# Fitting a helical minibinder to an archaeal adenylyltransferase

A tyrosine sits on a strand of nicotinamide-nucleotide adenylyltransferase from Methanococcus maripaludis, offering a broad aromatic ring to any approaching protein. That strand, with neighbouring helices and loops, is the site for a 77-residue minibinder. Nothing here was measured: all structures and binding effects are computed predictions.

Target sequence: MRAFLIGRWQPFHKGHLEIIKKISKEVDEIIIGIGSCQKSHTLTDPFTAGERMMMITKTLENYDINYYAIPINDIDYNAVWVSCVESLTPPFTTIYTGNSLVRELFSEKNYNVKKPELYNRTDYSGTKIRKKMLDGSNWEHLVPEEVVKVIEEIDGINRIRRLSEKDYDEE

Starting binder: SVSEMNEAEKQKDITAYGLLAASAAEYSTSSLRGIAEALRAMLKREGRGPPPIRAQMQQALARIEEVLRERRRASGE

The two are predicted to dock like this:
Amino acid sequence: MRAFLIGRWQPFHKGHLEIIKKISKEVDEIIIGIGSCQKSHTLTDPFTAGERMMMITKTLENYDINYYAIPINDIDYNAVWVSCVESLTPPFTTIYTGNSLVRELFSEKNYNVKKPELYNRTDYSGTKIRKKMLDGSNWEHLVPEEVVKVIEEIDGINRIRRLSEKDYDEE
Amino acid sequence: SVSEMNEAEKQKDITAYGLLAASAAEYSTSSLRGIAEALRAMLKREGRGPPPIRAQMQQALARIEEVLRERRRASGE
């Protein structure tokens, strides 16, 4: 049995890892969709699809989990989005998502839609982690060790800070 | 065997890797490096994946490596 799980992974964090580990106990294989794969170099989406894939794959090297990481573009046409996902992926019957639109679209196509079990929701948030990266607060304990290494390798903290500085002199 | 996947499931490939191979030149160098590393990691673990999916990952990786080599040659010689 194969499941689909999609997220932005901006960045991949410990809450995401726990969701994946839980799902891996229920299915044989996980398709990890890298959503909004065309977005990068903004404060909301600082990391490229490849960088996010690397965060996931380096972390999952430490676990016996069968998966594929697959980039998924945004499409401004909801009526065809499920078909686009199907064209990109091997067959699956189950999707794990907390996004209400994604849940509705897949339910209309008779998929088995499950809500992922969330742990420690208040600490594990991409929005909060990115804010800590920007303001210099401690963030490294919120992500897997391999994600820290990837962000250091790409000089990701300085990228975020430079992005926030642009246009301060704009009249 | 009777318990095997139906014909459509056995024949379906992962079009995302094919699309990735076809569009590799449109990606930034930093994104391609990360994708290549991710493909290598998935291929290293791949002892049991269906042969068509593994072949698609290998083709995407080969294409990405070719694009990266061309960029190094053009910039550094």

The binder's first helix lies by that tyrosine, Tyr68, and by target Ile70 and Leu88. Its second follows the target helix carrying Gly50, Met53 and Thr57. Each variant is made from, and compared with, the baseline: the best design so far.

## 1. p.Met42Gly

With p.Met42Gly in binder helix 2, predicted binding is sharply reduced. Methionine rests against target Tyr67, Tyr68 and Ala69, whereas the glycine variant cannot be placed reliably. Lost hydrophobic contact and a floppier helix could both contribute. Methionine stays.

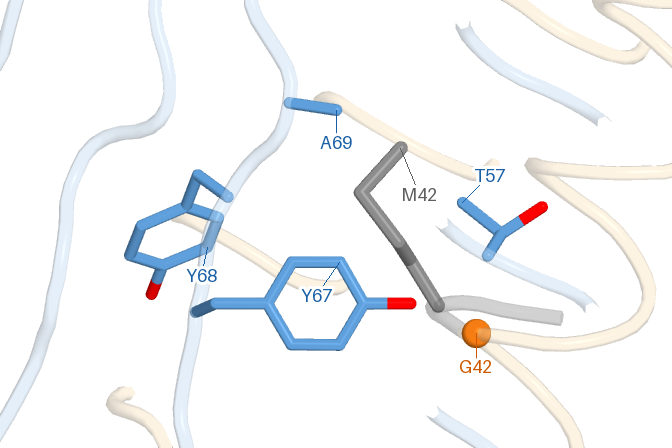
The p.Met42Gly variant overlaid on the baseline pose, with the old side chain gray, the new residue orange, and target Thr57, Tyr67, Tyr68 and Ala69 blue. These views use one predicted model apiece and draw its polar contacts as dashes; some don't hold up in repeat predictions, and the text doesn't count them.

## 2. p.Ser30Asp + p.Lys44Arg

Together, p.Ser30Asp + p.Lys44Arg in helix 2 improve predicted binding and become the baseline. Binder Arg44 forms a salt bridge to target Glu61, where lysine had no stable partner. Binder Ser30 grazed target Thr48 and Glu51; the aspartate makes no lasting contact here, and binder Ile14 loses its packing. The bridge is a plausible cause, but neither mutation is tested alone.

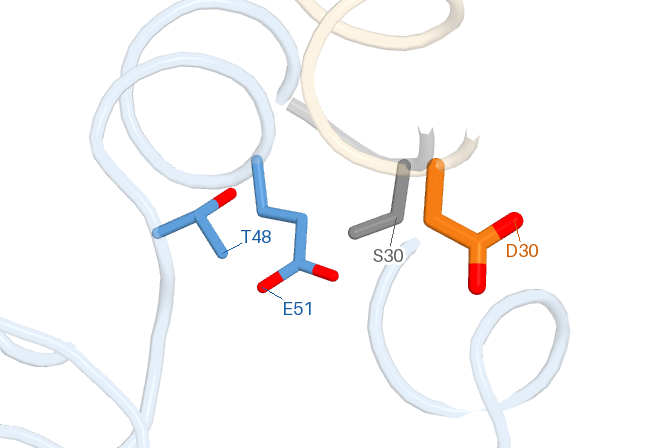
The p.Ser30Asp mutation beside target Thr48 and Glu51.

## 3. p.Ala41Val

Predicted binding is improved by p.Ala41Val in helix 2, which is carried forward. Alanine touches only target Glu61, while valine also reaches Thr57, probably filling spare room along the target helix. Binder Glu37 also regains a salt bridge to target Lys58.

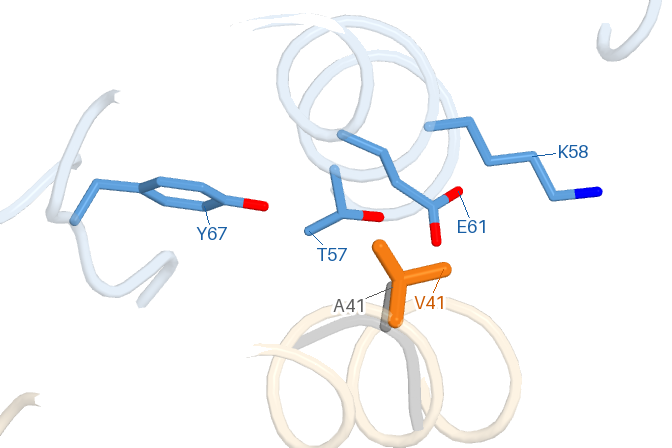
The p.Ala41Val mutation among target Thr57, Lys58, Glu61 and Tyr67.

## 4. p.Arg48Met

In the loop after binder helix 2, p.Arg48Met leaves predicted binding essentially unchanged. Arginine only brushes target Tyr68; methionine settles against Asn66 and Tyr67, and binder Arg45 gains a salt bridge to target Asp64. These additions bring no evident benefit, so arginine remains.

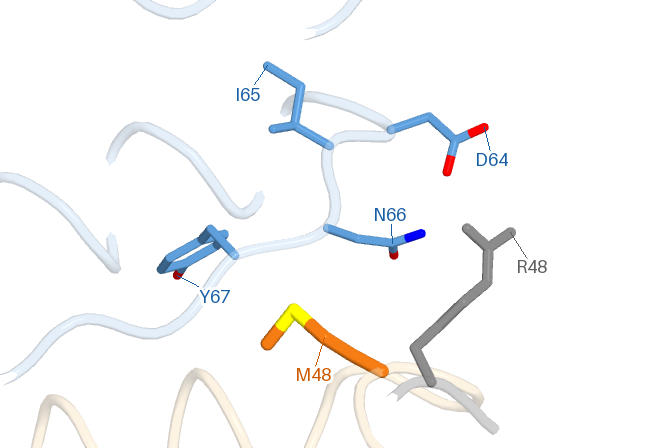
The p.Arg48Met mutation alongside target Asp64, Ile65, Asn66 and Tyr67.

## 5. p.Glu37Ile

After p.Glu37Ile in helix 2, predicted binding is about the same. Isoleucine keeps the contact with target Met54 but gives up the salt bridge to Lys58. That charge pair may be worth little, as is common where water competes for it. The baseline keeps glutamate.

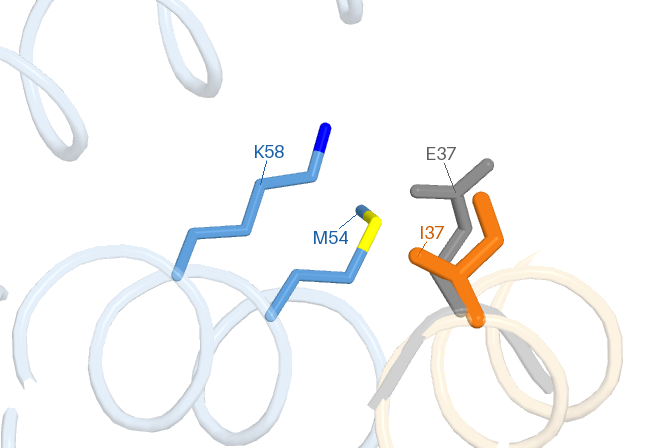
The p.Glu37Ile mutation with target Met54 and Lys58.

## 6. p.Ala16Leu

The helix 1 mutation p.Ala16Leu makes no clear difference to predicted binding and is set aside. Alanine's side chain meets target Ile70 and Leu88, while leucine's meets Tyr68, Ile70 and Pro90. Both allow a backbone hydrogen bond to Leu88. There appears to be room for leucine but no reward, even with new contacts elsewhere.

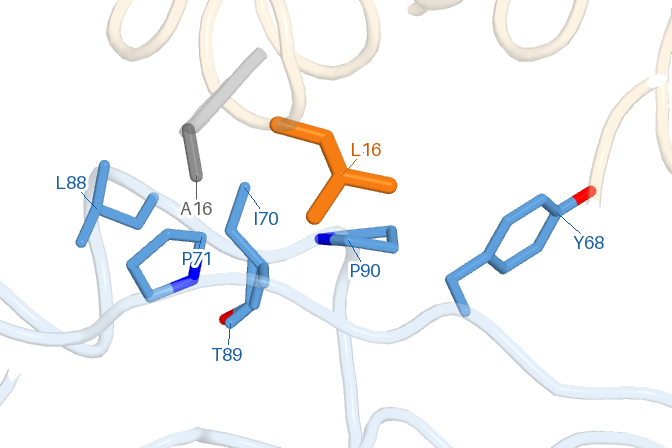
The p.Ala16Leu mutation near target Tyr68, Ile70, Leu88 and Pro90.

## 7. p.Arg45Phe

Just past binder helix 2, p.Arg45Phe greatly reduces predicted binding. Arginine lies against target Tyr67 and hydrogen-bonds to the backbone of Ile65; with phenylalanine, no dependable binding arrangement emerges. A phenyl ring cannot donate that bond, which may explain the loss. Arginine is retained.

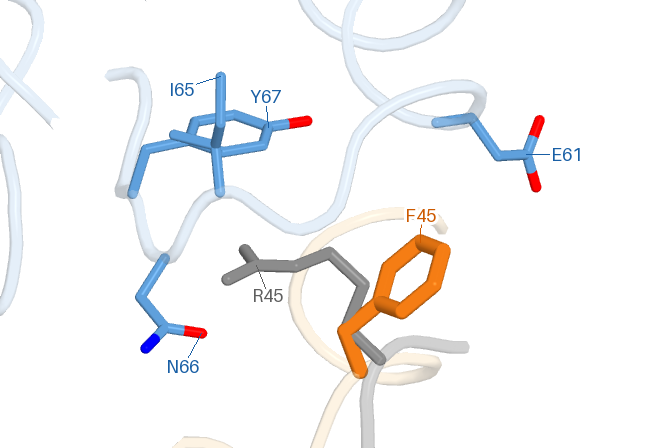
The p.Arg45Phe variant overlaid on the baseline pose, near target Glu61, Ile65, Asn66 and Tyr67.

## 8. p.Asp30Arg

Reversing a helix 2 charge with p.Asp30Arg leaves predicted binding much reduced, so aspartate stays. Each residue has a like-charged target neighbour: Glu51 for aspartate, Arg159 for arginine. Repulsion from Arg159 seems to be the costlier of the two.

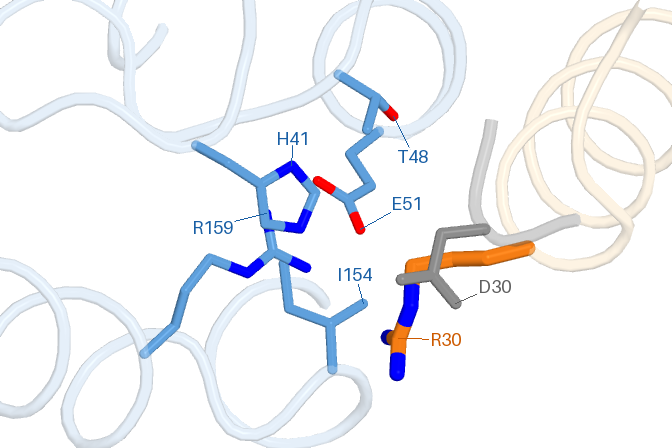
The p.Asp30Arg mutation among target His41, Thr48, Glu51 and Arg159.

## 9. p.Gly34Asn

Predicted binding is strongly reduced by p.Gly34Asn in helix 2. Glycine skims target Gly50, Glu51 and Met54. Asparagine presses on Gly50 and Met54, and although contacts form elsewhere, binder Ser31 loses its hold on target Thr48 and Gly50, and binder Ile35 leaves Gly50. The added side chain probably wedges the helices apart. Glycine is kept.

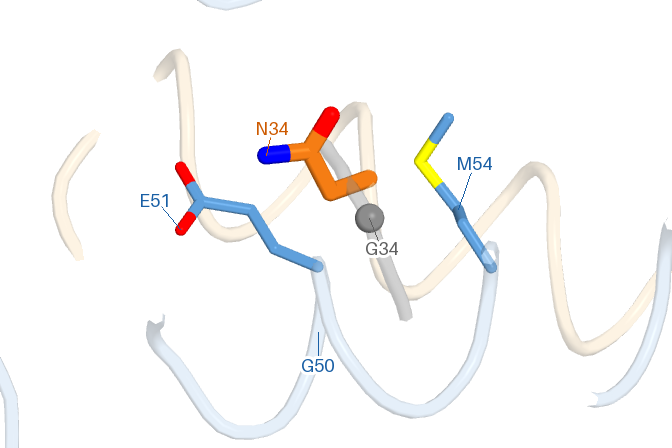
The p.Gly34Asn mutation opposite target Gly50, Glu51 and Met54.

## 10. p.Asp30Gln + p.Ile35Phe

Combining p.Asp30Gln + p.Ile35Phe in helix 2 leaves predicted binding roughly unchanged, and the baseline stands. Glutamine replaces the like-charge encounter with target Glu51 with a hydrogen bond. Phenylalanine extends isoleucine's reach to target Ala49 and Pro71. However, binder Ser31 loses target Thr48 and Gly50, and binder Ala38 loses target Thr57, so gains and losses may cancel.

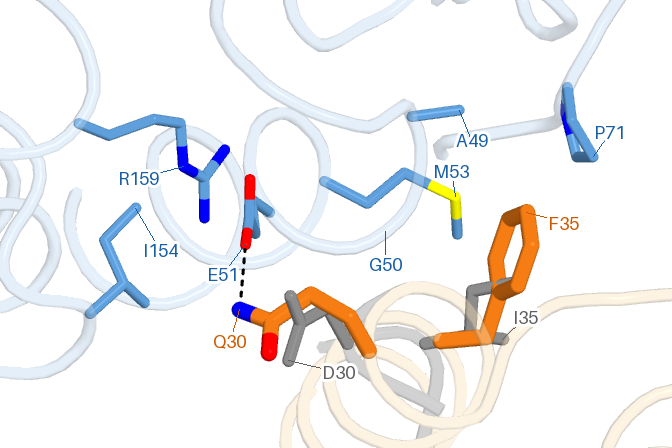
The p.Asp30Gln + p.Ile35Phe pair with target Ala49, Gly50, Glu51, Met53, Pro71 and Arg159.

## 11. p.Ile35Phe

On its own, p.Ile35Phe improves predicted binding and joins the baseline. The ring keeps isoleucine's contacts with target Gly50 and Met53 and adds Ala49 and Pro71, apparently covering this nonpolar patch more fully. By comparison, glutamine at binder position 30 seems to offset that benefit in variant 10, despite its hydrogen bond.

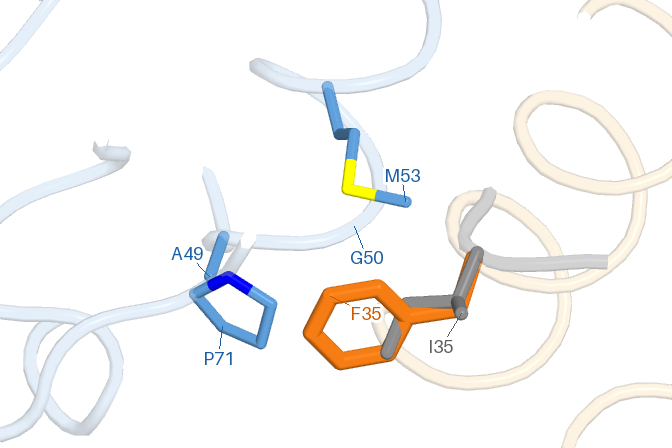
The p.Ile35Phe mutation against target Ala49, Gly50, Met53 and Pro71.

## 12. p.Ala74Arg

With p.Ala74Arg in helix 3, predicted binding holds about level. Neither side chain engages the target consistently, which fits a position away from the interface. Alanine remains.

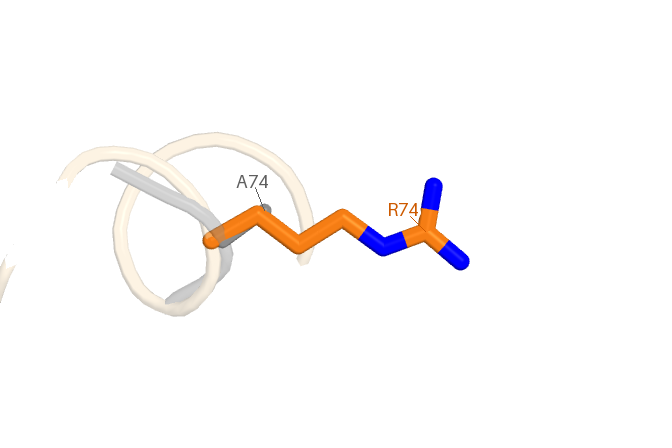
The p.Ala74Arg mutation, with no target residue near enough to draw.

## 13. p.Ala16Phe + p.Tyr17Met

The helix 1 pair p.Ala16Phe + p.Tyr17Met sharply reduces predicted binding and is dropped. Phenylalanine adds contact with target Pro71 but loses the backbone hydrogen bond to Leu88. Methionine keeps neither tyrosine's packing against target Tyr68 and Ile70 nor its hydrogen bond to the Ala69 backbone. Crowding at binder position 16, the missing ring at 17, or both could be responsible.

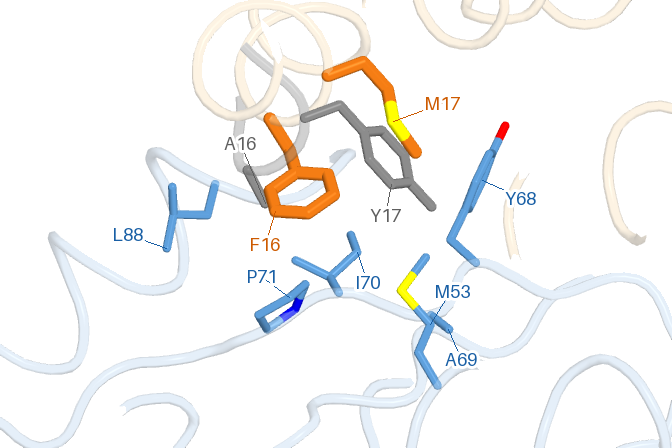
The p.Ala16Phe + p.Tyr17Met pair near target Tyr68, Ala69, Ile70, Pro71 and Leu88.

## 14. p.Asp13Leu

Predicted binding is improved with p.Asp13Leu in helix 1, making this the baseline. Aspartate has no settled partner, whereas leucine nestles against target Ile31, Tyr68 and Pro90, a greasy patch that likely suits it better than a charge. Binder Glu9 gains contact with target Pro91, and binder Lys12 with target Glu86 and Ser87, although binder Ala16 loses its backbone bond to target Leu88.

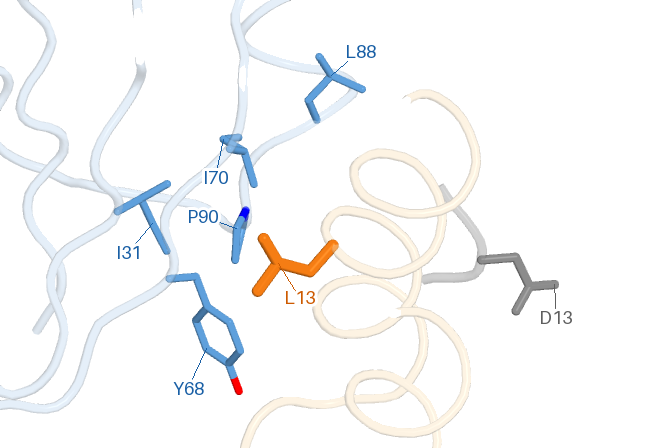
The p.Asp13Leu mutation, with the old binder overlaid on the new pose, beside target Ile31, Tyr68 and Pro90.

## 15. p.Leu13Ile

At the same position, p.Leu13Ile leaves predicted binding effectively unchanged. Isoleucine holds target Tyr68 and Pro90 but misses Ile31, suggesting that covering the first two matters more. Leucine stays.

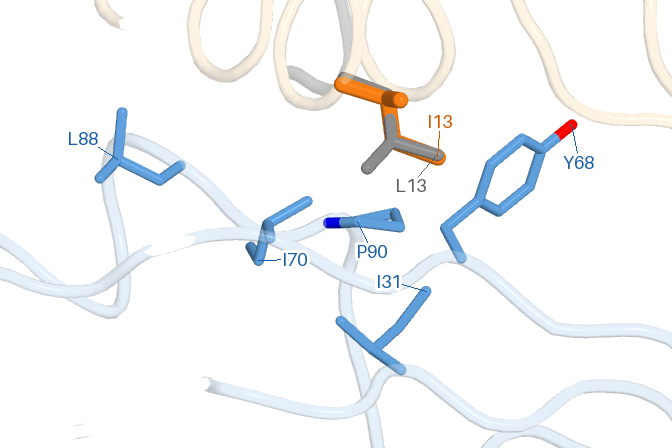
The p.Leu13Ile mutation near target Ile31, Tyr68 and Pro90.

## 16. p.Asp30Glu

Lengthening the acid with p.Asp30Glu has no appreciable effect on predicted binding. In the current baseline, aspartate hydrogen-bonds to target His41 and forms a salt bridge with Arg159, while still near Glu51. Glutamate makes only glancing contact with these and Thr48. Negative charge may therefore count for more than exact geometry. Aspartate is retained.

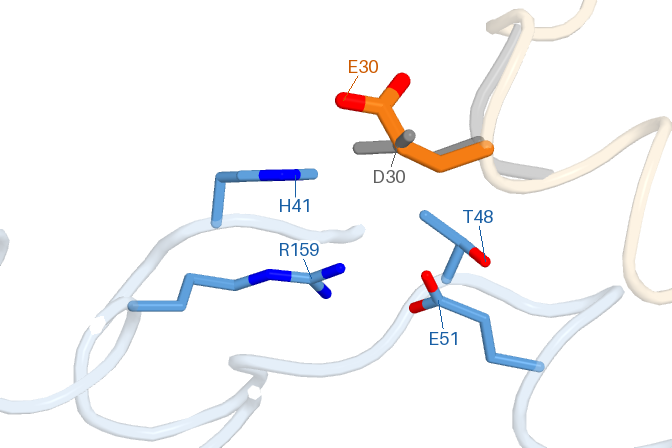
The p.Asp30Glu mutation among target His41, Thr48, Glu51 and Arg159.

## 17. p.Tyr17Phe

For p.Tyr17Phe in helix 1, predicted binding is about unchanged, and tyrosine stays. The hydrogen bond to the target's Ala69 backbone disappears, but the ring still lies against Tyr68 and Ile70, and binder Met42 picks up contact with target Ala69. The hydroxyl appears dispensable.

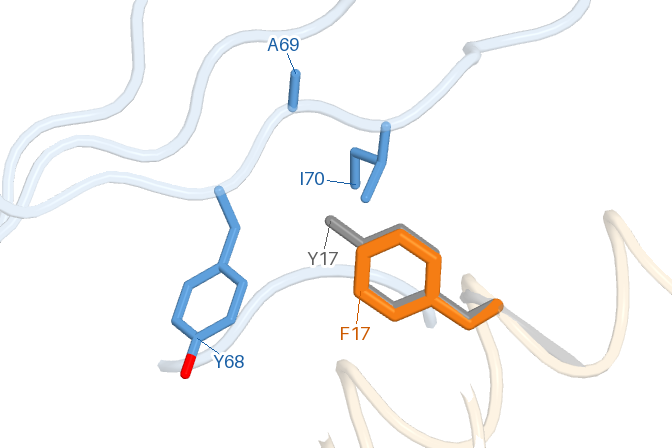
The p.Tyr17Phe mutation beside target Tyr68, Ala69 and Ile70.

## The resulting design

Variant 14 is the best overall, carrying p.Asp13Leu + p.Ser30Asp + p.Ile35Phe + p.Ala41Val + p.Lys44Arg. Its predicted binding is greatly improved over the start, and its interface is modelled with confidence.

Final binder: SVSEMNEAEKQKLITAYGLLAASAAEYSTDSLRGFAEALRVMLRREGRGPPPIRAQMQQALARIEEVLRERRRASGE

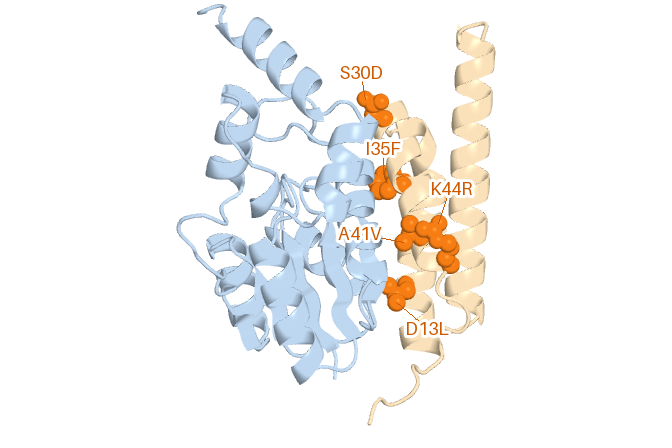
The final complex, with the target pale blue, the binder pale orange and side chains that differ from the start as orange spheres.

## What this target wants

The predictions favor hydrophobic side chains at specific binder positions: leucine or isoleucine at 13 against target Tyr68 and Pro90, phenylalanine at 35 against Met53 and Pro71, valine at 41 against Thr57, and methionine at 42 against Tyr67. Binder position 17 accepts tyrosine or phenylalanine, and 16 accepts alanine or leucine.

Among the binder's polar residues, they favor arginine at 45, which bonds to the target backbone, and an acid at 30, near target Arg159. Arginine at 44 pairs with target Glu61, though its benefit is seen only together with binder Asp30.

The predictions argue against swapping the binder's close-fitting Gly34 for something as large as asparagine, placing arginine at 30, stripping the side chain from 42, putting phenylalanine at 45, or combining Phe16 with Met17. Extra contacts alone, as with methionine at binder position 48, do not ensure better predicted binding.